# Design review of an antibody Fv against Hfq

The target is the RNA-binding protein Hfq from Acidobacteriota: MNIQDEFLNNARKDKTILAVFFTNGKKIIGKIKNFDRFTILLELANKQEQLVFKHAISSMTPAKYMKQRQHFPLD

The starting Fv, numbered sequentially along its heavy (H:) and light (L:) chains, is: VH: EVQLVESGGGVVQPGRSLRLSCAASEFSLSFFSMHWVRQAPGKGLEWVALIRYDGSKKYYADSVKGRFTISRDNSKNTLYLQMNSLRAEDTAVYYCAREPLGIDDDDEYGAVWGQGTTVTVSS VL: EIVMTQSPAFMSATPGDKVNISCKASQDVRDGVNWYQQKPGEAAIFIIQETNTLQPGISPRFSGSGYGTDFTLTINNIESEDAAYYFCLQDYYMPPTFGGGTKVEIK

Modelled complex:
């Protein structure tokens, strides 16, 4: 099982909001629309699409691991 | 350019229903949890309802549970509040609000409020 | 639900003053307090996220501090345009709850 393909496919199917970090230190927030061997097509919050090249990516994390509210019930 | 515009307010009698709409511009609702917040004349703010970005969970203030339903249509980029069995105490300006993603220092993903729509419930 | 108590309810300030507005939670809400500014007839404006994170476009004269149950919004070198109602909001626990507000007037 290819760990990369499994991760990307699950994120695409689940419509996971991802923070994508690039090797140049910049980041973008998006959802995976599709991907192939070398690229990932992201849908961005401003409704634009962005094709990113996998070799330029240092890491990705679901946005829920950043400072995002979890809406805890009081009781 | 990022905007929320509420509509559907008006004057209605107690016991009647209204549906509020909140249209999002220049961003996709599918990225954000959304809230309704209201403000009675001369009063403070009161949280009303929350729907998660994916629609998986909805939460309501005790004062509106069973009468109000929050929903969203991501294909129309629109948030809704169905208000049934309206009461005089529901009289308020209703705001929709975008919950920030919690990404520090980036206003692209920050909170956004609409200008509000007025609901008046009176005989 | 968690009660947020703001004080003072009203204050009058002179341009250049440093103003502190208090917000106390009925139980521990960690850093989950936000601050809003609302001028009469207008929608509220988000100014501070999660205790101390200044929002984009908001004057650095505004700052926030606190943790747990005691929170403070500070306005340094207050200006006439800062005359408004200020509200705290806790959103750590559901349901989110607002403080009663503080009206700030400028002489």
């Amino acid at each position: 099982m290819n760990i990369q393909d499994e991760f990307l496919n699950n994120a695409r199917k689940d419509k996971t909001i991802l923070a994508v970090f690039f090797t140049n230190g910049k980041k973008i927030i998006g959802k995976i629309k599709n991907f192939d061997r070398f690229t990932i097509l992201l849908e961005l919050a401003n409704k634009q699409e962005q094709l990113v090249f996998k070799h330029a990516i240092s890491s990705m994390t679901p946005a829920k691991y950043m400072k995002q509210r979890q809406h805890f019930p009081l009781d | 350019e990022v905007q929320l515009v509420e509509s559907g307010g008006g004057v209605v009698q107690p016991g009647r229903s209204l549906r509020l709409s909140c249209a999002a511009s220049e961003f996709s609702l599918s990225f954000f949890s959304m809230h309704w917040v209201r403000q009675a004349p001369g009063k403070g703010l009161e949280w009303v309802a929350l729907i998660r970005y994916d629609g998986s969970k909805k939460y309501y203030a005790d004062s509106v549970k069973g009468r109000f339903t929050i929903s969203r249509d991501n294909s129309k980029n629109t948030l809704y509040l169905q208000m049934n069995s309206l009461r005089a105490e529901d009289t308020a300006v209703y705001y929709c609000a975008r919950e920030p993603l919690g990404i520090d220092d980036d206003d692209e993903y920050g909170a956004v409020w609409g200008q509000g729509t007025t609901v008046t419930v009176s005989s | 639900e968690i009660v947020m108590t703001q004080s003072p309810a009203f204050m009058s300030a002179t341009p250049g003053d440093k103003v502190n507005i208090s917000c106390k939670a009925s139980q521990d809400v960690r850093d989950g307090v936000n601050w809003y500014q609302q001028k009469p007839g207008e929608a509220a404006i988000f100014i501070i996220q999660e205790t101390n994170t200044l929002q984009p476009g908001i004057s650095p004269r505004f700052s926030g501090s606190g943790y747990g149950t005691d929170f403070t919004l500070t306005i340094n070198n207050i200006e006439s345009e800062d005359a408004a109602y200020y509200f705290c909001l806790q959103d750590y626990y559901m349901p989110p709850t607002f403080g009663g507000g503080t009206k700030v007037e400028i002489k």

All structures and binding changes here are computed predictions, not laboratory measurements.

## 1. H:Glu26Tyr/H:Phe32Ile

The predicted verdict on the H:Glu26Tyr/H:Phe32Ile mutant is strongly detrimental. In the starting design these CDR-H1 residues only graze Hfq (whose residues carry no prefix), H:Glu26 at Asn46 and H:Phe32 at Ala45. The mutant has no reliable pose, and such light contacts do not explain the drop. The starting design remains the current lead.

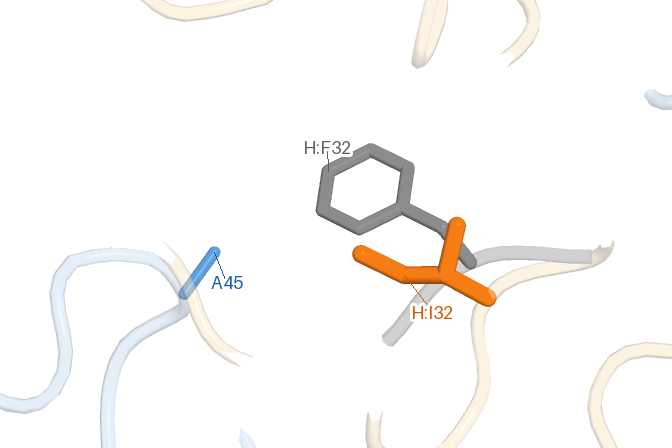
H:Phe32Ile near Ala45, overlaid on the earlier pose, with the old side chain gray, the new one orange and the target blue. Dashes in these pictures mark polar contacts in a single prediction; the text follows the consensus of the predictions, so the two can differ.

## 2. H:Ser28Arg/H:Phe31Arg

In this binder, H:Ser28Arg/H:Phe31Arg sharply reduces predicted binding. In the current lead, H:Ser28 makes a backbone-to-backbone hydrogen bond with Ala45, and H:Phe31 lies against Ile17, Ile29, Gly30, Lys31, Leu44 and Ala45. The mutant cannot be placed with confidence. Arginine probably suits that largely nonpolar patch poorly, especially beside Lys31, though neither mutation is tested alone.

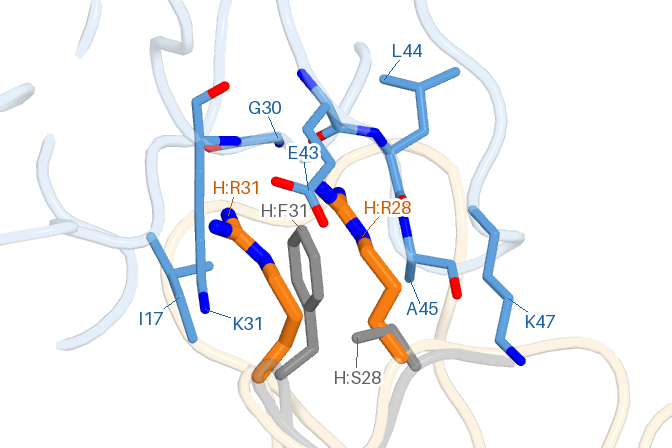
H:Ser28Arg/H:Phe31Arg overlaid on the earlier pose, with target residues including Ile17, Lys31 and Ala45.

## 3. H:Ser28Arg/H:Leu101Phe

H:Ser28Arg/H:Leu101Phe, placed in the current lead, shifts modelled binding unfavorably. H:Arg28 keeps the backbone bond to Ala45, rests against Glu43, Ala45 and Lys47, and hydrogen-bonds to the backbone of Leu44 and Lys47. In CDR-H3, H:Leu101 only brushes Ile29 and Gln68, whereas phenylalanine packs against Ile17, Ile29 and Ala63. The interface gains contacts, so they leave the decline unexplained.

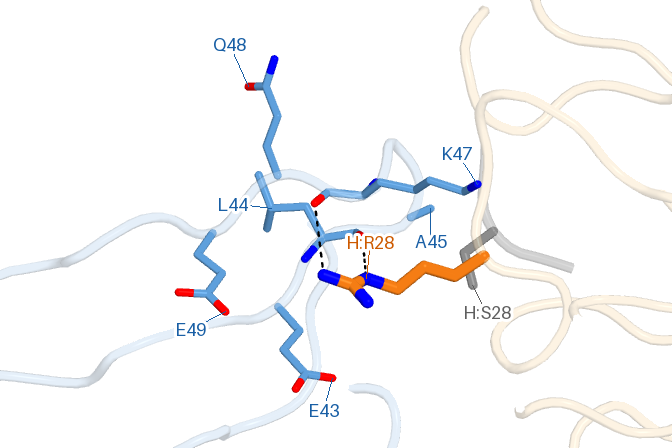
H:Ser28Arg with Glu43, Leu44, Ala45 and Lys47.

## 4. H:Phe31Leu/H:Tyr109Phe

With H:Phe31Leu/H:Tyr109Phe, predicted binding weakens greatly. Leucine keeps H:31 hydrophobic but gives up the broad ring. H:Tyr109, which lies against Ile29 and Ala45 from CDR-H3, loses its hydroxyl. No dependable pose emerges, suggesting that at least one of these neighbors at Ile29 is sensitive even to conservative change.

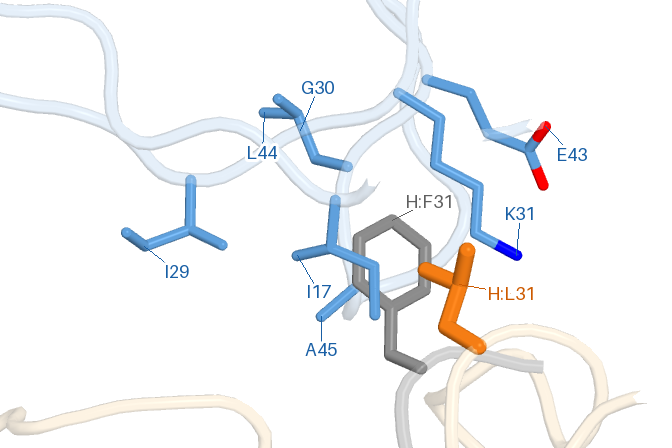
H:Phe31Leu overlaid on the earlier pose, among Ile17, Ile29, Gly30, Lys31 and Ala45.

## 5. H:Leu101Ile/L:Tyr93Thr

The H:Leu101Ile/L:Tyr93Thr mutant is predicted to bind more weakly than the current lead. H:101 trades marginal contacts with Ile29 and Gln68 for equally faint ones with Ala63 and Lys67. In CDR-L3, L:Tyr93 packs against Phe72, while the smaller threonine makes no lasting contact. The pose moves, bringing H:His35 and H:Glu99 onto Phe72 but taking H:Ile103 off Ile29 and Met66. The new packing apparently fails to replace the old.

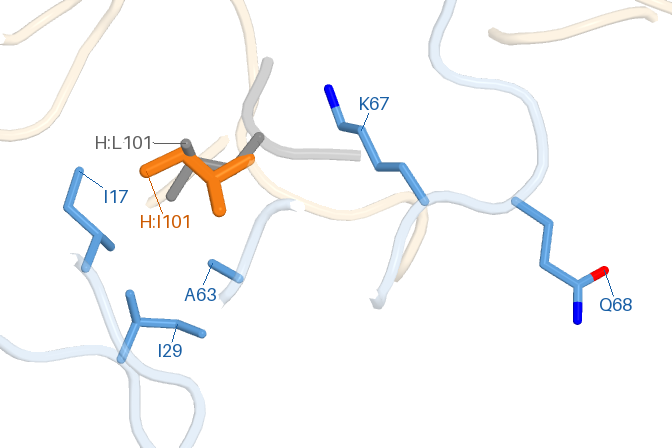
H:Leu101Ile with Ile29, Ala63, Lys67 and Gln68.

## 6. H:Phe32Leu/L:Tyr93Phe

For H:Phe32Leu/L:Tyr93Phe, the computed verdict is heavily detrimental. H:Phe32, at the edge of Ala45, loses its ring, and L:Tyr93, against Phe72, loses only its hydroxyl. The pose becomes too uncertain to read. Both mutants with an aliphatic H:32 fare badly, hinting that phenylalanine supports the loop, but each carries a second mutation.

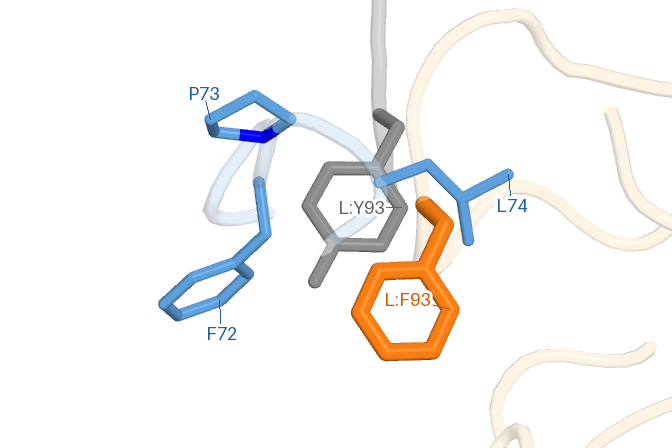
L:Tyr93Phe with Phe72, Pro73 and Leu74.

## 7. H:Glu26Asp/H:Ser33Asp

In this binder, H:Glu26Asp/H:Ser33Asp boosts predicted binding. The shorter acid at H:26 still just grazes Asn46. H:Ser33 has no persistent contact, while aspartate comes lightly against Met66 and Arg69. The pose shifts: H:Leu50 packs against Arg69, and salt bridges form from H:Glu99 to Arg69 and from L:Asp91 to Lys67. Extra negative charge may suit this basic stretch, although the two mutations cannot be separated. Both carry forward into the current lead.

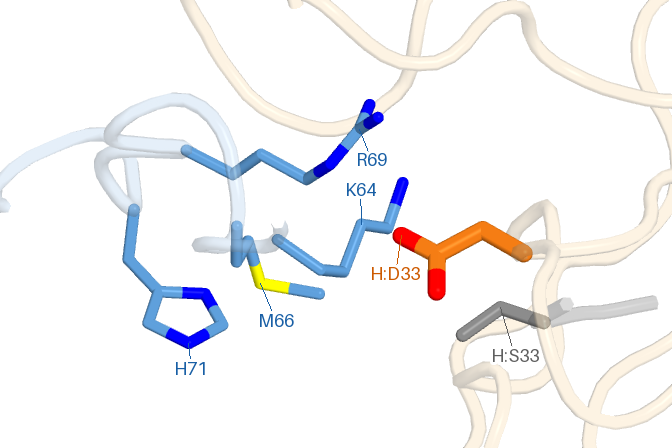
H:Ser33Asp with Lys64, Met66, Arg69 and His71.

## 8. H:Arg52Glu/L:Met94Phe

H:Arg52Glu/L:Met94Phe, added to the current lead, leaves predicted binding about where it was. In CDR-H2, H:Arg52 skims Tyr65 and Met66, whereas glutamate forms a salt bridge with Arg69. L:Met94 lies against Arg69 and makes a backbone hydrogen bond with Gln70, while phenylalanine sits on Phe72 and Pro73 instead. H:Leu50 and H:Tyr59 also reach Phe72, but L:Tyr93 leaves it. Gains and losses may cancel, and the pair is not kept.

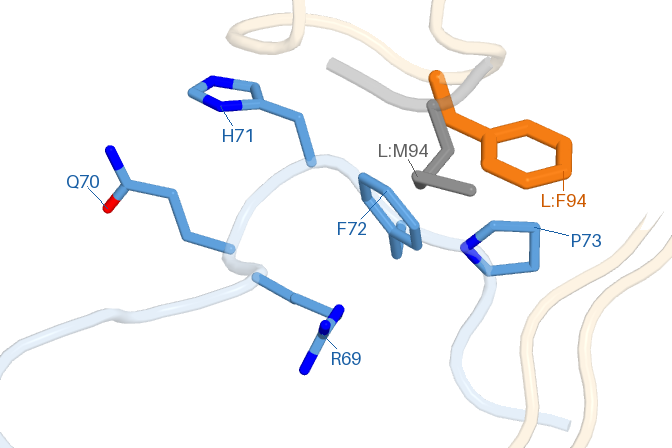
L:Met94Phe with Arg69, Gln70, Phe72 and Pro73.

## 9. H:Phe27Gln

With H:Phe27Gln, modelled binding weakens. The phenylalanine only brushes Ala45, Asn46 and Lys47, and glutamine actually packs against Ala45. However, H:Tyr109 loses Ala45 and L:Tyr93 loses Phe72. These indirect losses from a single mutation suggest that the ring helps shape CDR-H1, a job that a flexible polar side chain does less well.

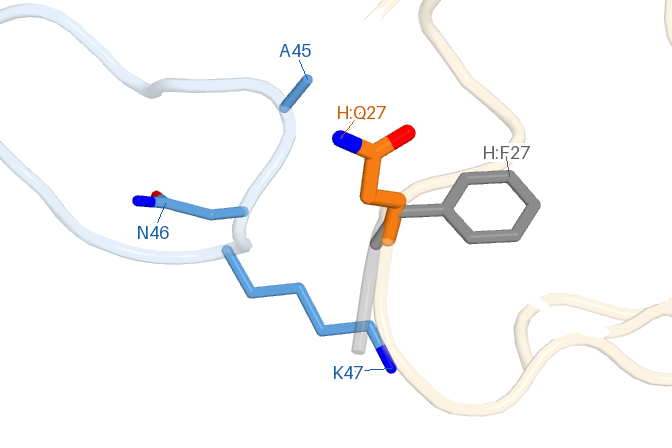
H:Phe27Gln with Ala45, Asn46 and Lys47.

## 10. H:Tyr53Ser/H:Glu108Trp

The H:Tyr53Ser/H:Glu108Trp mutant is expected to bind more strongly than the current lead. H:Tyr53 in CDR-H2 packs against Ile17, which serine scarcely reaches. H:Glu108 in CDR-H3 grazes Asn46, and tryptophan has no stable contact.

Any benefit therefore seems indirect. The pose shifts, settling H:Leu101 on Ile29 and H:Ile103 on Ala19 and Lys27, while the three contacts gained through H:Leu50, H:Glu99 and L:Asp91 in mutant 7 disappear. CDR-H3 packing on the target's strands may be worth more than those interactions. Both mutations join the current lead, their separate contributions unknown.

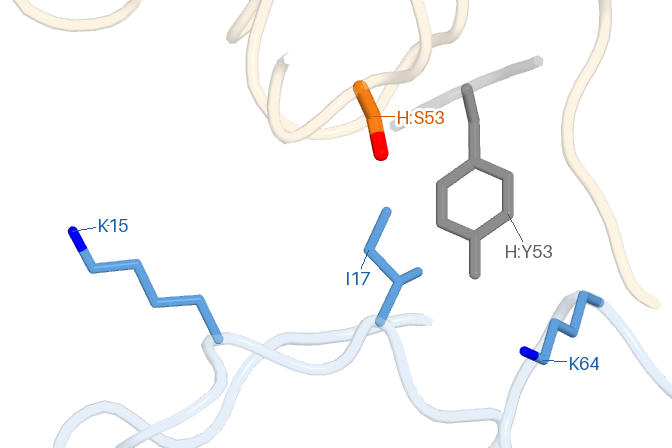
H:Tyr53Ser with Lys15, Ile17 and Lys64.

## 11. H:Ser30Tyr/H:Leu101Ile

The prediction for H:Ser30Tyr/H:Leu101Ile is severely detrimental. H:Ser30 hydrogen-bonds to Lys31, including its backbone. Tyrosine bonds to the Lys15 backbone instead and lies against Lys15, Ile17 and Lys31. H:Ile101 still meets Ile29, but the pose changes and H:Ile103 loses Ala19, Lys27 and Ile29. The bulky tyrosine may displace the binder, though H:Ile103 also leaves Ile29 in the earlier mutant containing H:Leu101Ile.

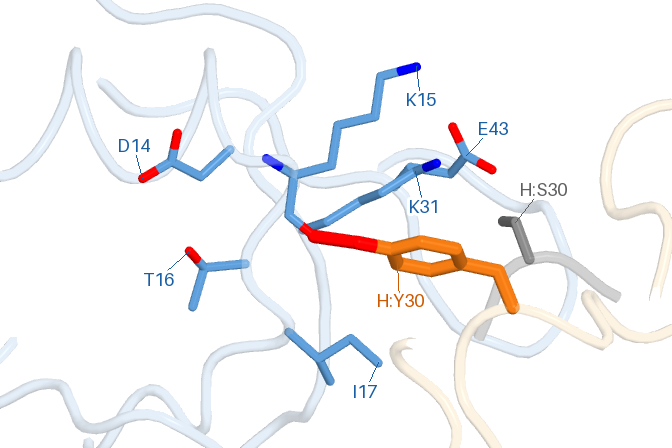
H:Ser30Tyr with Lys15, Ile17 and Lys31.

## 12. H:Phe32Trp/L:Arg30Lys

In this binder, H:Phe32Trp/L:Arg30Lys greatly reduces computed binding. H:Phe32 now packs against Ala45, a contact that tryptophan fails to hold. In CDR-L1, neither arginine nor lysine at L:30 engages the target consistently. H:Leu101 also loses Ile29, H:Ile103 loses Ala19, and H:Tyr109 loses Ala45. Together with the isoleucine and leucine mutants, this suggests that H:32 needs the particular shape of phenylalanine, though no mutant isolates it.

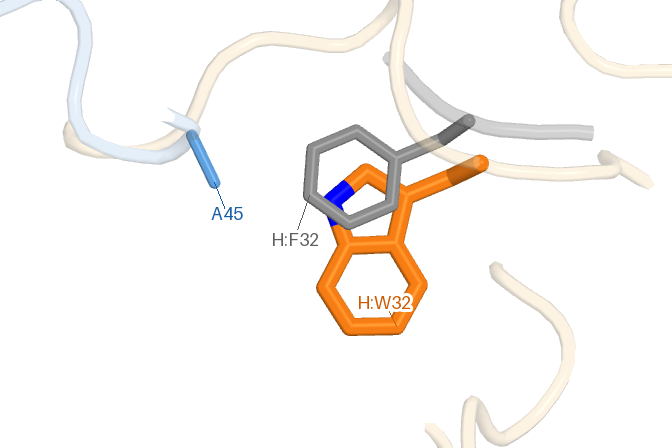
H:Phe32Trp beside Ala45.

## 13. H:Ile103Leu/H:Asp104Pro

H:Ile103Leu/H:Asp104Pro, introduced into the current lead, moves predicted binding unfavorably. H:Ile103 spans Ala19, Lys27, Ile28, Ile29 and Met66, while leucine only skims Phe21, Pro62 and Ala63. H:Asp104 lies against Lys27 and forms a salt bridge with it, whereas proline just brushes Tyr65. The pose shifts as CDR-H3 gives up these contacts. Altered branching, lost charge and proline's backbone constraint could each contribute.

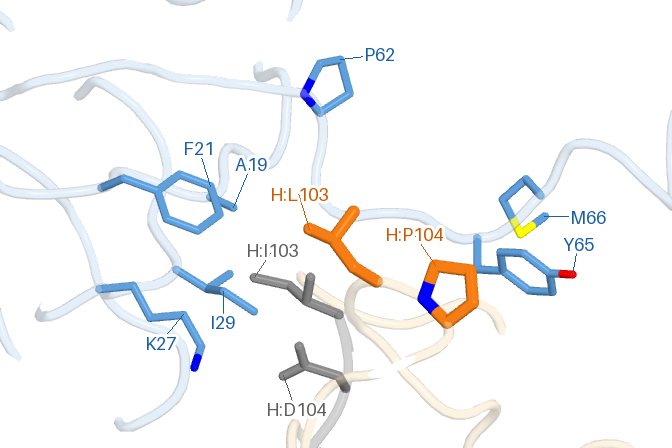
H:Ile103Leu/H:Asp104Pro with Ala19, Lys27, Ile29, Tyr65 and Met66.

## 14. H:Ser30Pro/H:Phe31Leu

With H:Ser30Pro/H:Phe31Leu, predicted binding falls steeply. Proline lacks the hydroxyl and backbone NH of the serine that bonds to Lys31, and leucine again removes the ring from the patch around Ile17 and Ile29. No trustworthy pose results, as with both earlier replacements of H:Phe31.

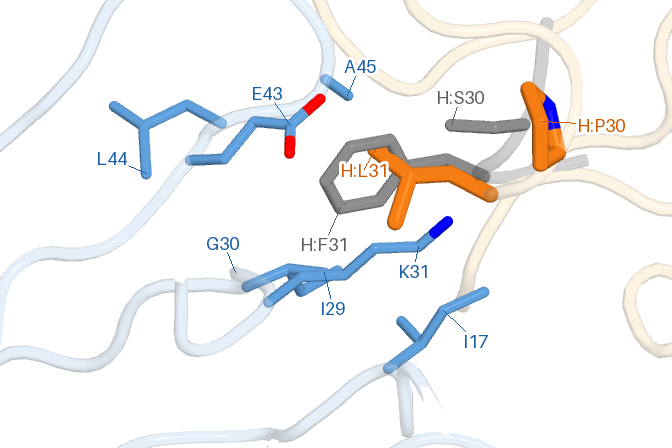
H:Ser30Pro/H:Phe31Leu overlaid on the earlier pose, with Ile17, Ile29, Lys31 and Ala45.

## 15. H:Arg52Glu

The H:Arg52Glu mutant is predicted to bind more strongly than the current lead. Neither side chain keeps a target contact in this background, so the Arg69 salt bridge of mutant 8 does not recur. The pose shifts, H:Tyr109 leaves Ile29, and H:Asp104 stops packing against Lys27 while retaining its salt bridge. The contacts do not explain the gain. Long-range attraction to the basic target is plausible, and L:Met94Phe or the different pose could have masked it earlier. The mutation is kept.

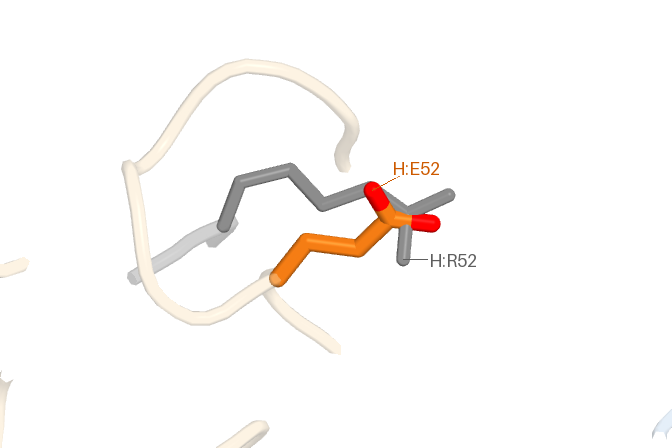
H:Arg52Glu, with no target residue near enough to be drawn.

## The final design and what Hfq favors

The best design carries H:Glu26Asp/H:Ser33Asp/H:Arg52Glu/H:Tyr53Ser/H:Glu108Trp. It has a confidently modelled interface and is predicted to bind far better than the start.

Its sequence is: VH: EVQLVESGGGVVQPGRSLRLSCAASDFSLSFFDMHWVRQAPGKGLEWVALIESDGSKKYYADSVKGRFTISRDNSKNTLYLQMNSLRAEDTAVYYCAREPLGIDDDDWYGAVWGQGTTVTVSS VL: EIVMTQSPAFMSATPGDKVNISCKASQDVRDGVNWYQQKPGEAAIFIIQETNTLQPGISPRFSGSGYGTDFTLTINNIESEDAAYYFCLQDYYMPPTFGGGTKVEIK

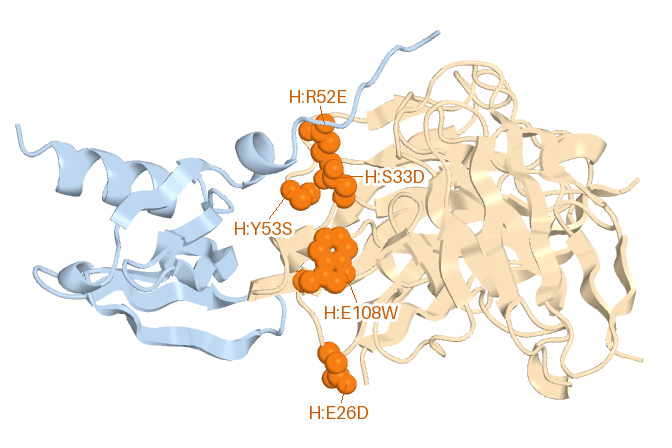
The final complex, with Hfq pale blue, the binder pale orange and side chains that differ from the start as orange spheres.

None of the five mutated residues is a main contact in the final model, so the predictions favor adjusting the surroundings while preserving the residues that carry the interface.

In CDR-H1, they favor phenylalanine at H:31 across Ile17, Ile29, Gly30, Lys31, Glu43, Leu44 and Ala45, a small hydrogen-bonding serine at H:30 for Lys31, and the H:28 backbone paired with Ala45. Phenylalanine is also favored at H:27 and H:32, probably in part for loop shape.

In CDR-H3, the target appears to want aliphatic side chains on its strands, with H:Leu101 on Ile29 and H:Ile103 across Ala19, Lys27, Ile29 and the helical Met66. Acids suit Lys27, which pairs with H:Asp104 and H:Asp106. H:Asp107 hydrogen-bonds to the Ile29 backbone, and H:Tyr109 covers Ala45. CDR-L3 holds the loop from His71 to Pro73 through the aromatic L:Tyr92 and L:Tyr93 and the hydrophobic L:Met94, with backbone bonds from L:92 and L:94 to His71. Away from these contacts, glutamate is favored over arginine at H:52.

The predictions argue against replacing the CDR-H1 phenylalanines, putting bulk or proline at H:30, and disturbing H:101, H:103, H:104 or L:Tyr93, even conservatively. Apart from H:Phe27Gln, these warnings rest on paired mutations. Added local contacts are a poor guide on their own, since several mutants gain them and still lose predicted binding.